Tuning a nanobody against a bacterial PIN domain protein

The surface this nanobody covers on its target, a bacterial PIN domain-containing protein, is mostly helical, with one short loop. It mixes leucines, alanines and a valine with histidines, glutamines and charged side chains. All structures and outcomes here are computed, not measured, with each effect coming from a comparison of predicted interfaces.

Target sequence: MRILFDTNVLLDALLARAPHQHNAVRLLDAVETGRLEGCLAATTLTTLAYFLERAYGPAQTRDDLAHLLRRFEVLPVTRQTIEAALGAGWKDFEDAVLHEAARLADADSLVTRNAPDFRAATLSVYTPAELLAALA

Starting nanobody: QVQLQESGGGLVQPGGSLRLSCAASGLTDSIYFSSWYRQAPGKERELVATTSRDGTLIQYADSVKGRFTISRDNAKNTVSLQMNSLKPEDTAVYYCNLVLWFSPEGLEYWGQGTQVTVSS

Computed backbone of the complex, before any changes:
Amino acid sequence: MRILFDTNVLLDALLARAPHQHNAVRLLDAVETGRLEGCLAATTLTTLAYFLERAYGPAQTRDDLAHLLRRFEVLPVTRQTIEAALGAGWKDFEDAVLHEAARLADADSLVTRNAPDFRAATLSVYTPAELLAALA
Amino acid sequence: QVQLQESGGGLVQPGGSLRLSCAASGLTDSIYFSSWYRQAPGKERELVATTSRDGTLIQYADSVKGRFTISRDNAKNTVSLQMNSLKPEDTAVYYCNLVLWFSPEGLEYWGQGTQVTVSS
């Protein structure tokens, strides 16, 4: 099952953002051990770099991004992706881009802690708790 | 094989202090962050405190801010929780949690827990 991770789920894990960090870490653990096939939009990586560099500095950030690339499929964000996201008319453009990257790459679902922000989604949407329960 | 051993729990009167310690062995990779969790009878396990591998990010649950301090000694691979001004509500089993960033055996490791009881 190929799941696109919302950027905030990765930030919750990598920046230890309470109270969400534990479930986010458990999902990363599922990707690390092969129980889950994780996907990231290419734009998620640049957003992660921004926040991780501010928190940990550039050397640790490069290590963290390299580790993500070993475990996650990176989905392209092309002109087609952006045009589809603009045409979708979502309130949050970044969320629309994540959804359209997943849709165009035929991902199965998304995981986000803010499911209402994805109410217009055409893919299945899990919260971290819901996805962990489905893996159990 | 990664193993975690907690110590320092016990019985203490309200207003007292305890220092918990967690020693890690068998580490094959860098610790990404270290946390203390607690679980009171009949309740879900909750996060108490977290520190990043270099100590630049530290977070506390609101219920313990100003009373508890998380710290770690990278040379000894230990993480500690200094608990001051203890209240009966702090009574719980306290668990050490480590997340390794790159480990083929899994990312998350837990200790067996140490009991803290705050009672007159």

Residues are numbered sequentially along each chain, not by an antibody scheme. Every substitution is in the binder, and each design is built on and compared with the best so far, called the working design.

The first design is L107G+E108Q, in CDR3. L107 lies against target L28, D29 and E32 and hydrogen bonds to D29 through its backbone, while E108 bonds to target H22 and touches V25. Where these substitutions are made, predicted affinity slips. No reliable pose emerges, so there are no new contacts to read. Glycine probably sacrifices packing and loosens the loop, but either change could be responsible.

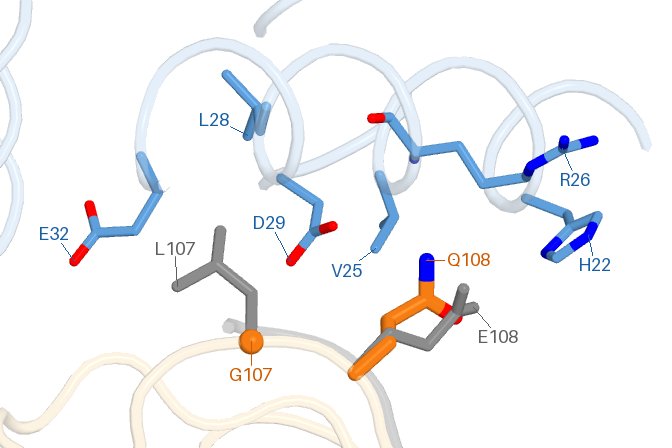
L107G+E108Q overlaid on the earlier pose, with old side chains gray, new ones orange, and target H22, V25, L28, D29 and E32 blue. The close-ups each come from a single predicted structure, whose polar contacts are dashed; a bond that most other predictions lack is treated as absent in the text.

Next is F33L+F102W. In CDR1, F33 rests on target A16 and V25, and in CDR3, F102 touches target H67. After this pair, the binder is predicted to hold the target more tightly, and it becomes the working design. L33 keeps only A16, while W102 spreads across target H67, L68 and R71. The larger ring plausibly outweighs some lost CDR2 contacts with target A18, Q21 and A55, though neither substitution is isolated here.

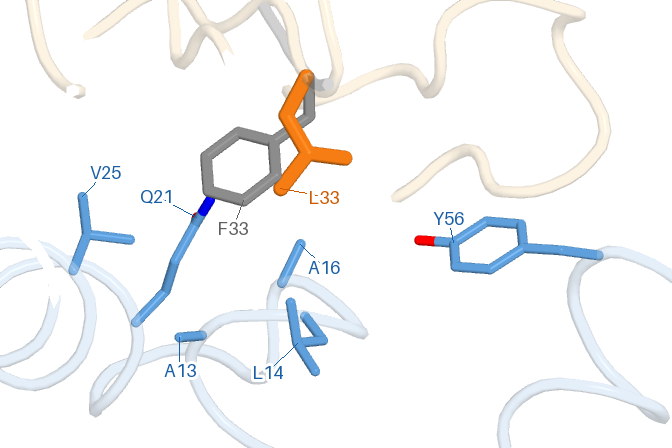
F33L beside target A13, L14, A16, Q21 and V25.

L33P+G106A changes L33, which sits on target A16, and CDR3's G106, which only grazes target D29 and T33. For this variant, computed affinity declines sharply, and the binder's placement is uncertain. Proline removes a backbone NH and alanine restricts the angles open to glycine, so either could distort its loop.

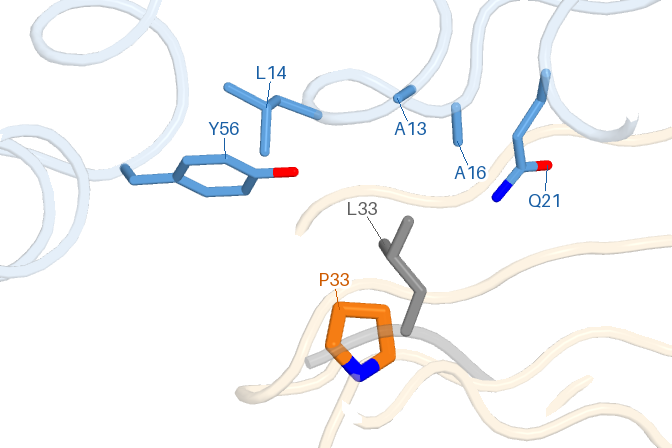
L33P overlaid on the earlier pose, near target A13, L14 and A16.

S52G+L107I alters CDR2's S52, which touches target Y56, and the leucine lying on target L28, D29 and E32. Where both are made, predicted affinity is about preserved, and the working design stays. G52 hardly reaches Y56, but I107 reproduces the leucine's contacts, backbone bond included, and binder W101 picks up target L68. A similar aliphatic side chain seems acceptable at 107.

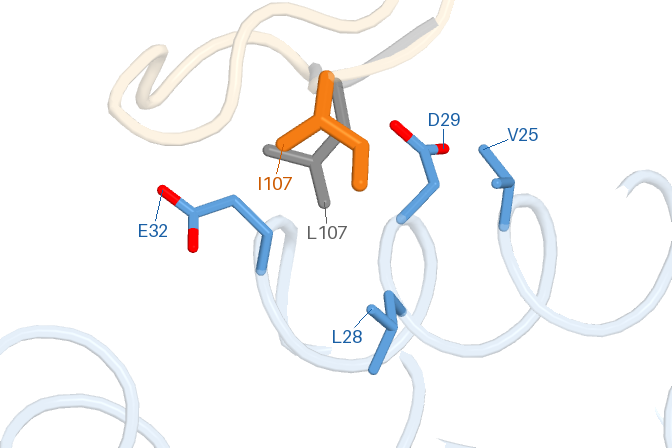
L107I among target V25, L28, D29 and E32.

S52D+T56L lies wholly in CDR2, where S52 touches target Y56 and T56 hydrogen bonds to the backbone of target A55. After these changes, the modelled hold is much looser than the working design's. D52 barely reaches target Y56, and L56 trades the backbone bond for packing against that ring, to which binder Y32 gains a hydrogen bond. The lost bond or the added charge could be the cost.

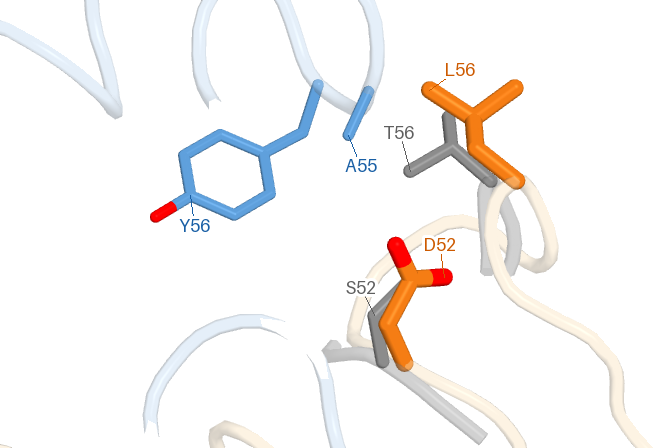
S52D+T56L next to target A55 and Y56.

W102F+E108Q changes the tryptophan covering target H67, L68 and R71 and the glutamate on target H22 and V25. For this variant, predicted affinity falls steeply. With no dependable pose, contacts cannot explain the drop, though disturbing two separate CDR3 footholds at once is a reasonable suspect.

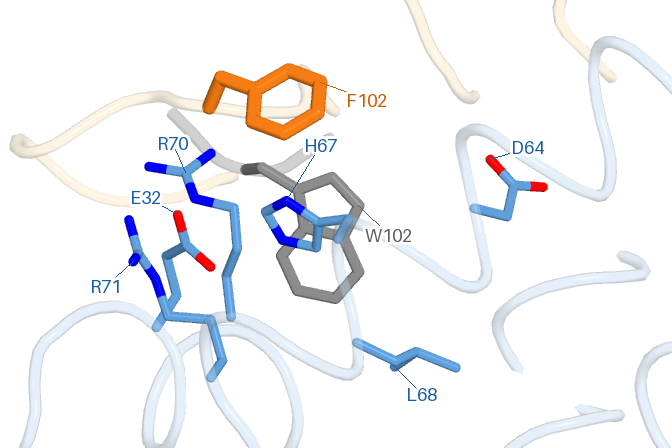
W102F with target E32, D64, H67, L68 and R71.

Y32P+V99L spans CDR1 and CDR3. Y32 lies against target L14, Y56 and D64, hydrogen bonding to D64 and the L14 backbone, and V99 touches target V25. Where these are substituted, computed affinity slips. L99 still meets V25, but P32 offers only a backbone bond to target Q60. Binder R53 gains a salt bridge to target D63, while contacts with target A18, H22 and A55 are lost elsewhere. Losing the tyrosine's interactions looks the likelier cause.

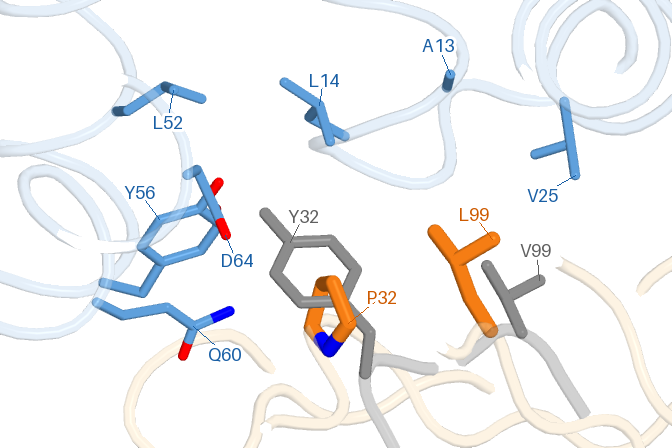
Y32P+V99L near target L14, V25, Y56, Q60 and D64.

Y32R+L33Y replaces that same tyrosine, on target L14, Y56 and D64, and its neighbor on target A16. After this pair, the binder is expected to hold on more tightly, and both substitutions are carried forward. R32 keeps the L14 and Y56 packing and forms a salt bridge with D64. Y33 keeps A16 and adds a hydrogen bond to the backbone of target A13. In CDR3, W101 gains target Y56 and Q60 and W102 gains target L14, while binder L47 and T50 lose packing on the target's loop. Both new residues combine packing with a well-matched polar group, which may explain the gain, but the credit cannot be divided.

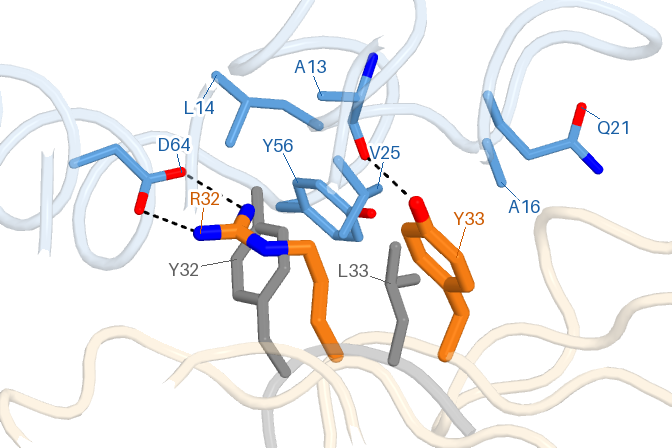
Y32R+L33Y facing target A13, L14, A16, Y56 and D64.

W101Q changes a CDR3 tryptophan now lying against target Y56, Q60 and D64. For the W101Q variant, predicted affinity improves, making it the working design. Q101 hydrogen bonds to target Q60, and neighboring W102 gains packing on target D64. A smaller polar residue probably suits this rather polar spot, and it may leave W102 more room to settle.

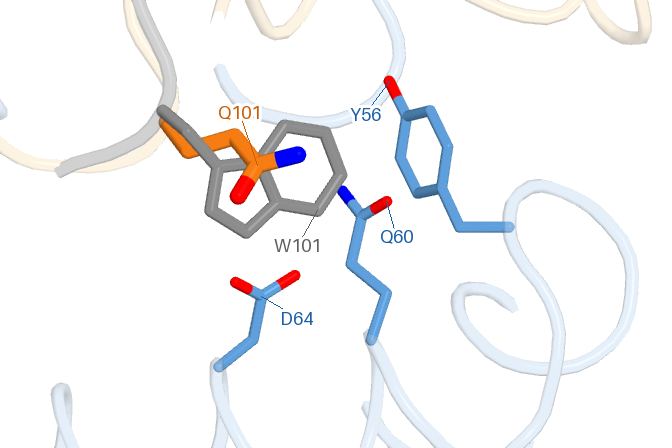
W101Q beside target Y56, Q60 and D64.

W102F is then made alone. By now W102 nestles among target L14, L28, D64, H67 and L68 and hydrogen bonds to D64. Where phenylalanine takes its place, modelled affinity drops. F102 retains those packing partners and adds target E32, but the hydrogen bond is gone. That suggests the indole NH, perhaps along with the broader ring, supplies something a plain aromatic cannot.

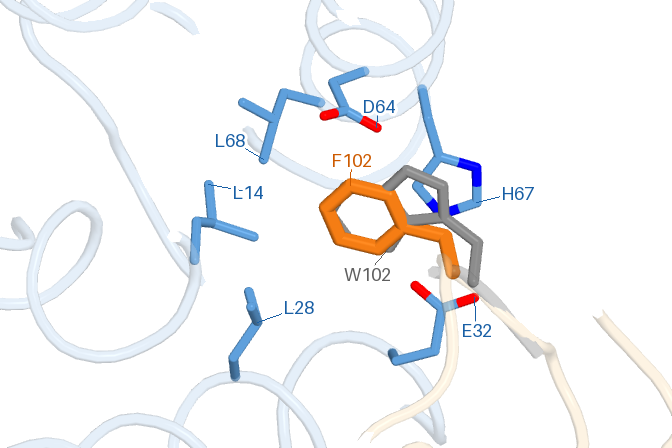
W102F among target L14, L28, E32, D64, H67 and L68.

R32N+E108K changes the arginine that pairs with target D64 and touches L14 and Y56, plus the glutamate on target H22 and V25. After these substitutions, the predicted hold is far looser, and no trustworthy pose is found. Asparagine cannot make the salt bridge, and lysine would bring positive charge near target H22 and R26, so both may contribute.

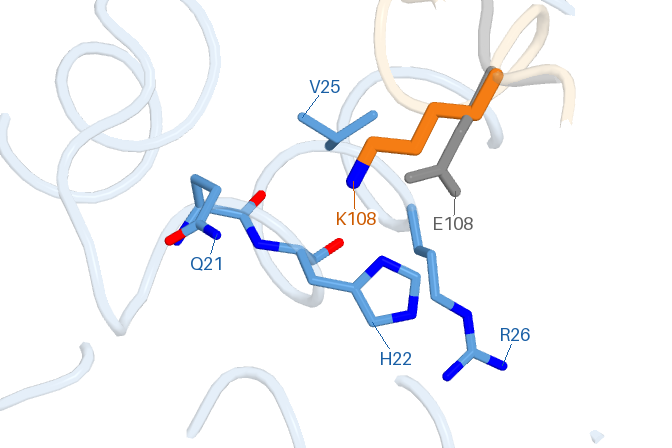
E108K overlaid on the earlier pose, with target Q21, H22, V25 and R26.

Y33L+W102F alters the tyrosine on target A13 and A16 and the tryptophan that bonds to target D64 amid the leucines. For this variant, computed affinity declines greatly. L33 only skims the surface, and F102 keeps just target H67. Binder Q59 and E108 also lose their hydrogen bonds, although R32, L47 and T50 gain contacts. The drop exceeds that of W102F alone, which suggests Y33 helps seat the binder.

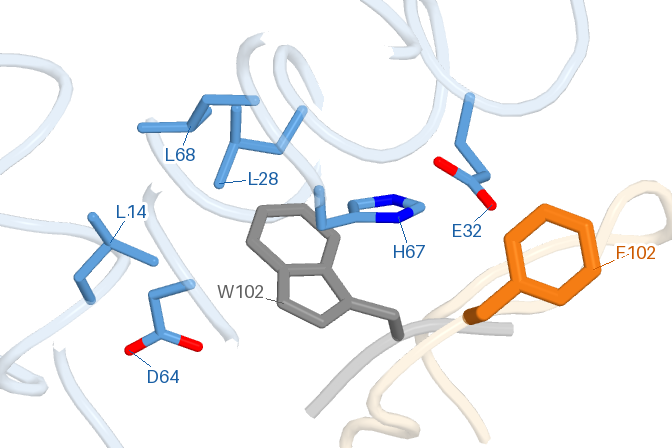
W102F shown against target L14, L28, D64, H67 and L68.

E108Q by itself swaps the acid on target H22 and V25 for its amide. Where this is done, predicted affinity slips. Q108 keeps both the hydrogen bond and the packing, and the only loss is binder W102's packing on target D64, so local contacts do not explain the result. The negative charge may matter near target H22 and R26, which would fit the earlier paired designs carrying glutamine or lysine here.

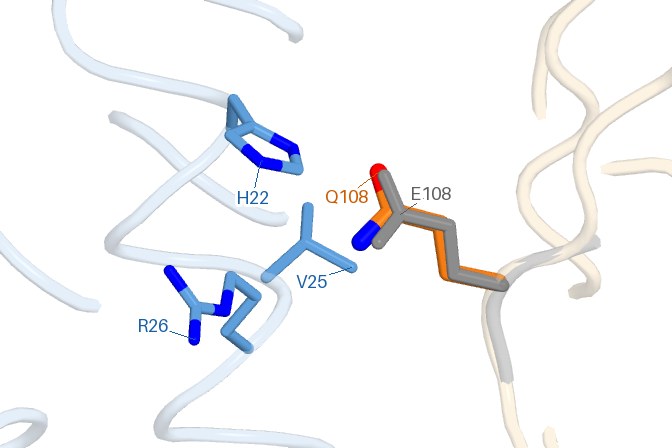
E108Q beside target H22, V25 and R26.

In Y33S+S103N, the tyrosine bonds to the backbone of target A13 and rests on A16, while CDR3's S103 bonds through its own backbone to target E32. After the pair, the binder is modelled as holding on much more loosely. N103 preserves the E32 bond, but S33 scarcely reaches the target, and new contacts from binder L47 and Q59 to target A18 do not compensate. Serine is probably too short, though a cost from N103 cannot be excluded.

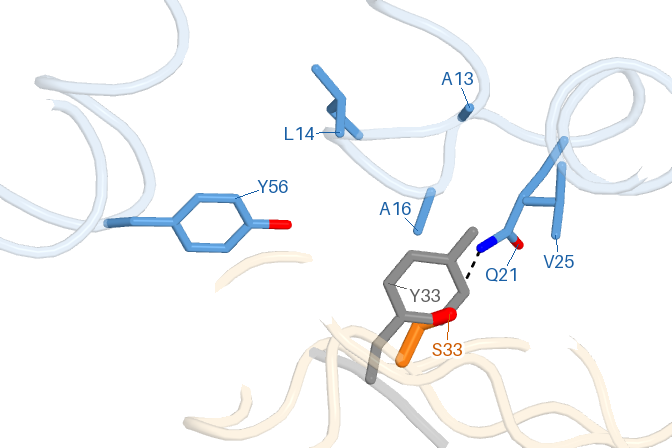
Y33S near target A13, L14, A16 and Q21.

P104T+G106Y changes CDR3 residues at the fringe: P104 brushes target E32, T33 and R71, and G106 brushes target D29 and T33. For this variant, predicted affinity falls a long way. T104 makes no lasting contact and Y106 merely grazes D29, while binder W102 loses target L28 and binder S103 loses its bond to target E32. The proline, the glycine or both probably shape the loop that positions those neighbors.

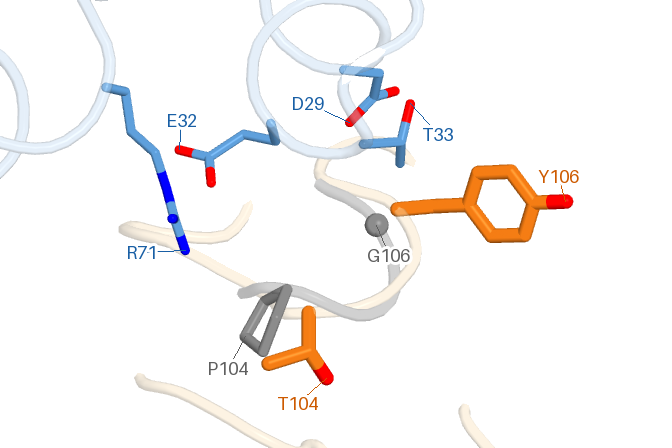
P104T+G106Y with target D29, E32, T33 and R71.

S52D alone changes a serine that now only just meets target Y56. Where it is made, computed affinity is essentially preserved, and the working design keeps its serine. D52 is equally marginal. This points toward T56L as the trouble in S52D+T56L, although that pair is built on an earlier working design.

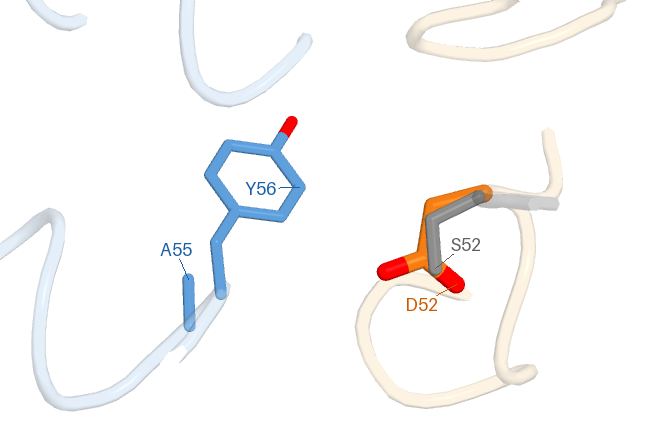
S52D next to target A55 and Y56.

L57S+W102F changes CDR2's L57, which lies on target L15, and the tryptophan among target L14, L28, D64, H67 and L68. After both, the expected hold is far weaker than the working design's. S57 has no stable contact, and F102 keeps the packing without the D64 bond, while binder Q59 gains a bond to the backbone of target A18. Since W102F alone costs less, hydrophobic cover on L15 appears to count.

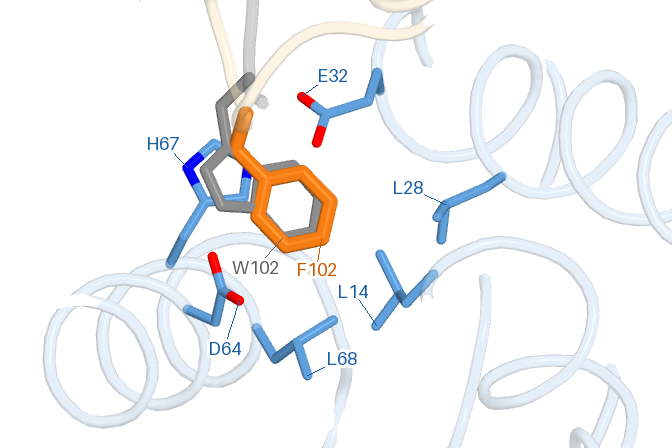
W102F surrounded by target L14, L28, E32, D64, H67 and L68.

R32Q+Q59F replaces the arginine on target L14, Y56 and D64, and the CDR2 glutamine bonded to the backbone of target A16. For this variant, predicted affinity declines sharply. Q32 bonds to the L14 backbone but has no salt bridge, and F59 finds no steady partner. Binder W102 loses target L14, L28 and its D64 bond, while binder R53 and Q101 gain bonds to target Q60 and D64, respectively. Either substitution could be unsettling the interface.

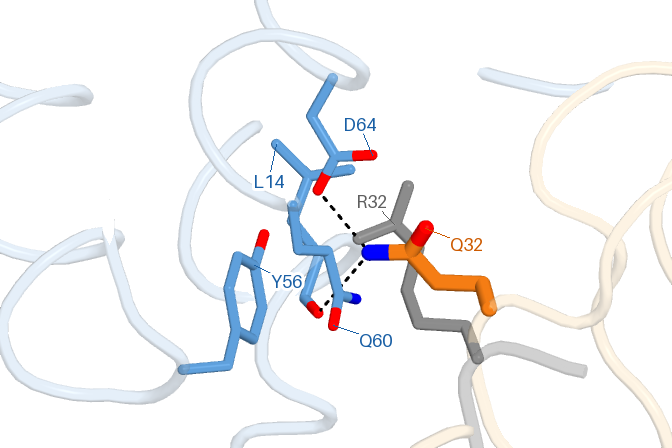
R32Q facing target L14, Y56, Q60 and D64.

The best design overall is the one reached with W101Q. It differs from the start by Y32R+F33Y+W101Q+F102W, has a confidently modelled interface, and is predicted to bind far better.

Final nanobody: QVQLQESGGGLVQPGGSLRLSCAASGLTDSIRYSSWYRQAPGKERELVATTSRDGTLIQYADSVKGRFTISRDNAKNTVSLQMNSLKPEDTAVYYCNLVLQWSPEGLEYWGQGTQVTVSS

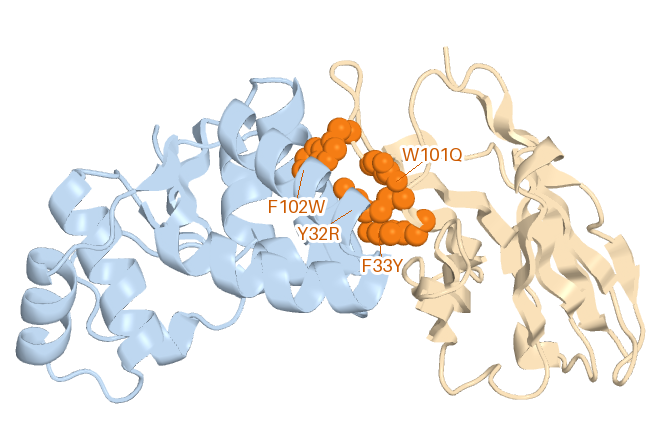
The whole final complex, with the target pale blue, the binder pale orange, and side chains that differ from the start as orange spheres.

The predictions favor a binder that covers this target's hydrophobic residues while satisfying the polar groups beside them. Single substitutions give the firmest evidence: tryptophan at 102 to sit among target L14, L28, H67 and L68 and bond to D64, glutamine over tryptophan at 101 to meet target Q60, and glutamate over glutamine at 108 beside target H22. Paired substitutions support arginine at 32 for target D64 and tyrosine at 33 to reach the backbone of target A13. They also support leucine at 57 on target L15, leucine or isoleucine at 107, and hydrogen-bonding side chains at 56 and 59 for the target's backbone.

Binder position 52 looks tolerant, with glycine and aspartate each appearing in a design of little changed predicted affinity. The predictions argue against proline at 32 or 33, shrinking the side chains at 33, 57 or 107, and neutralizing or reversing the charge at 108. They also favor leaving the binder's P104 and G106 alone, since residues that hardly touch the target may still hold its real contacts in place.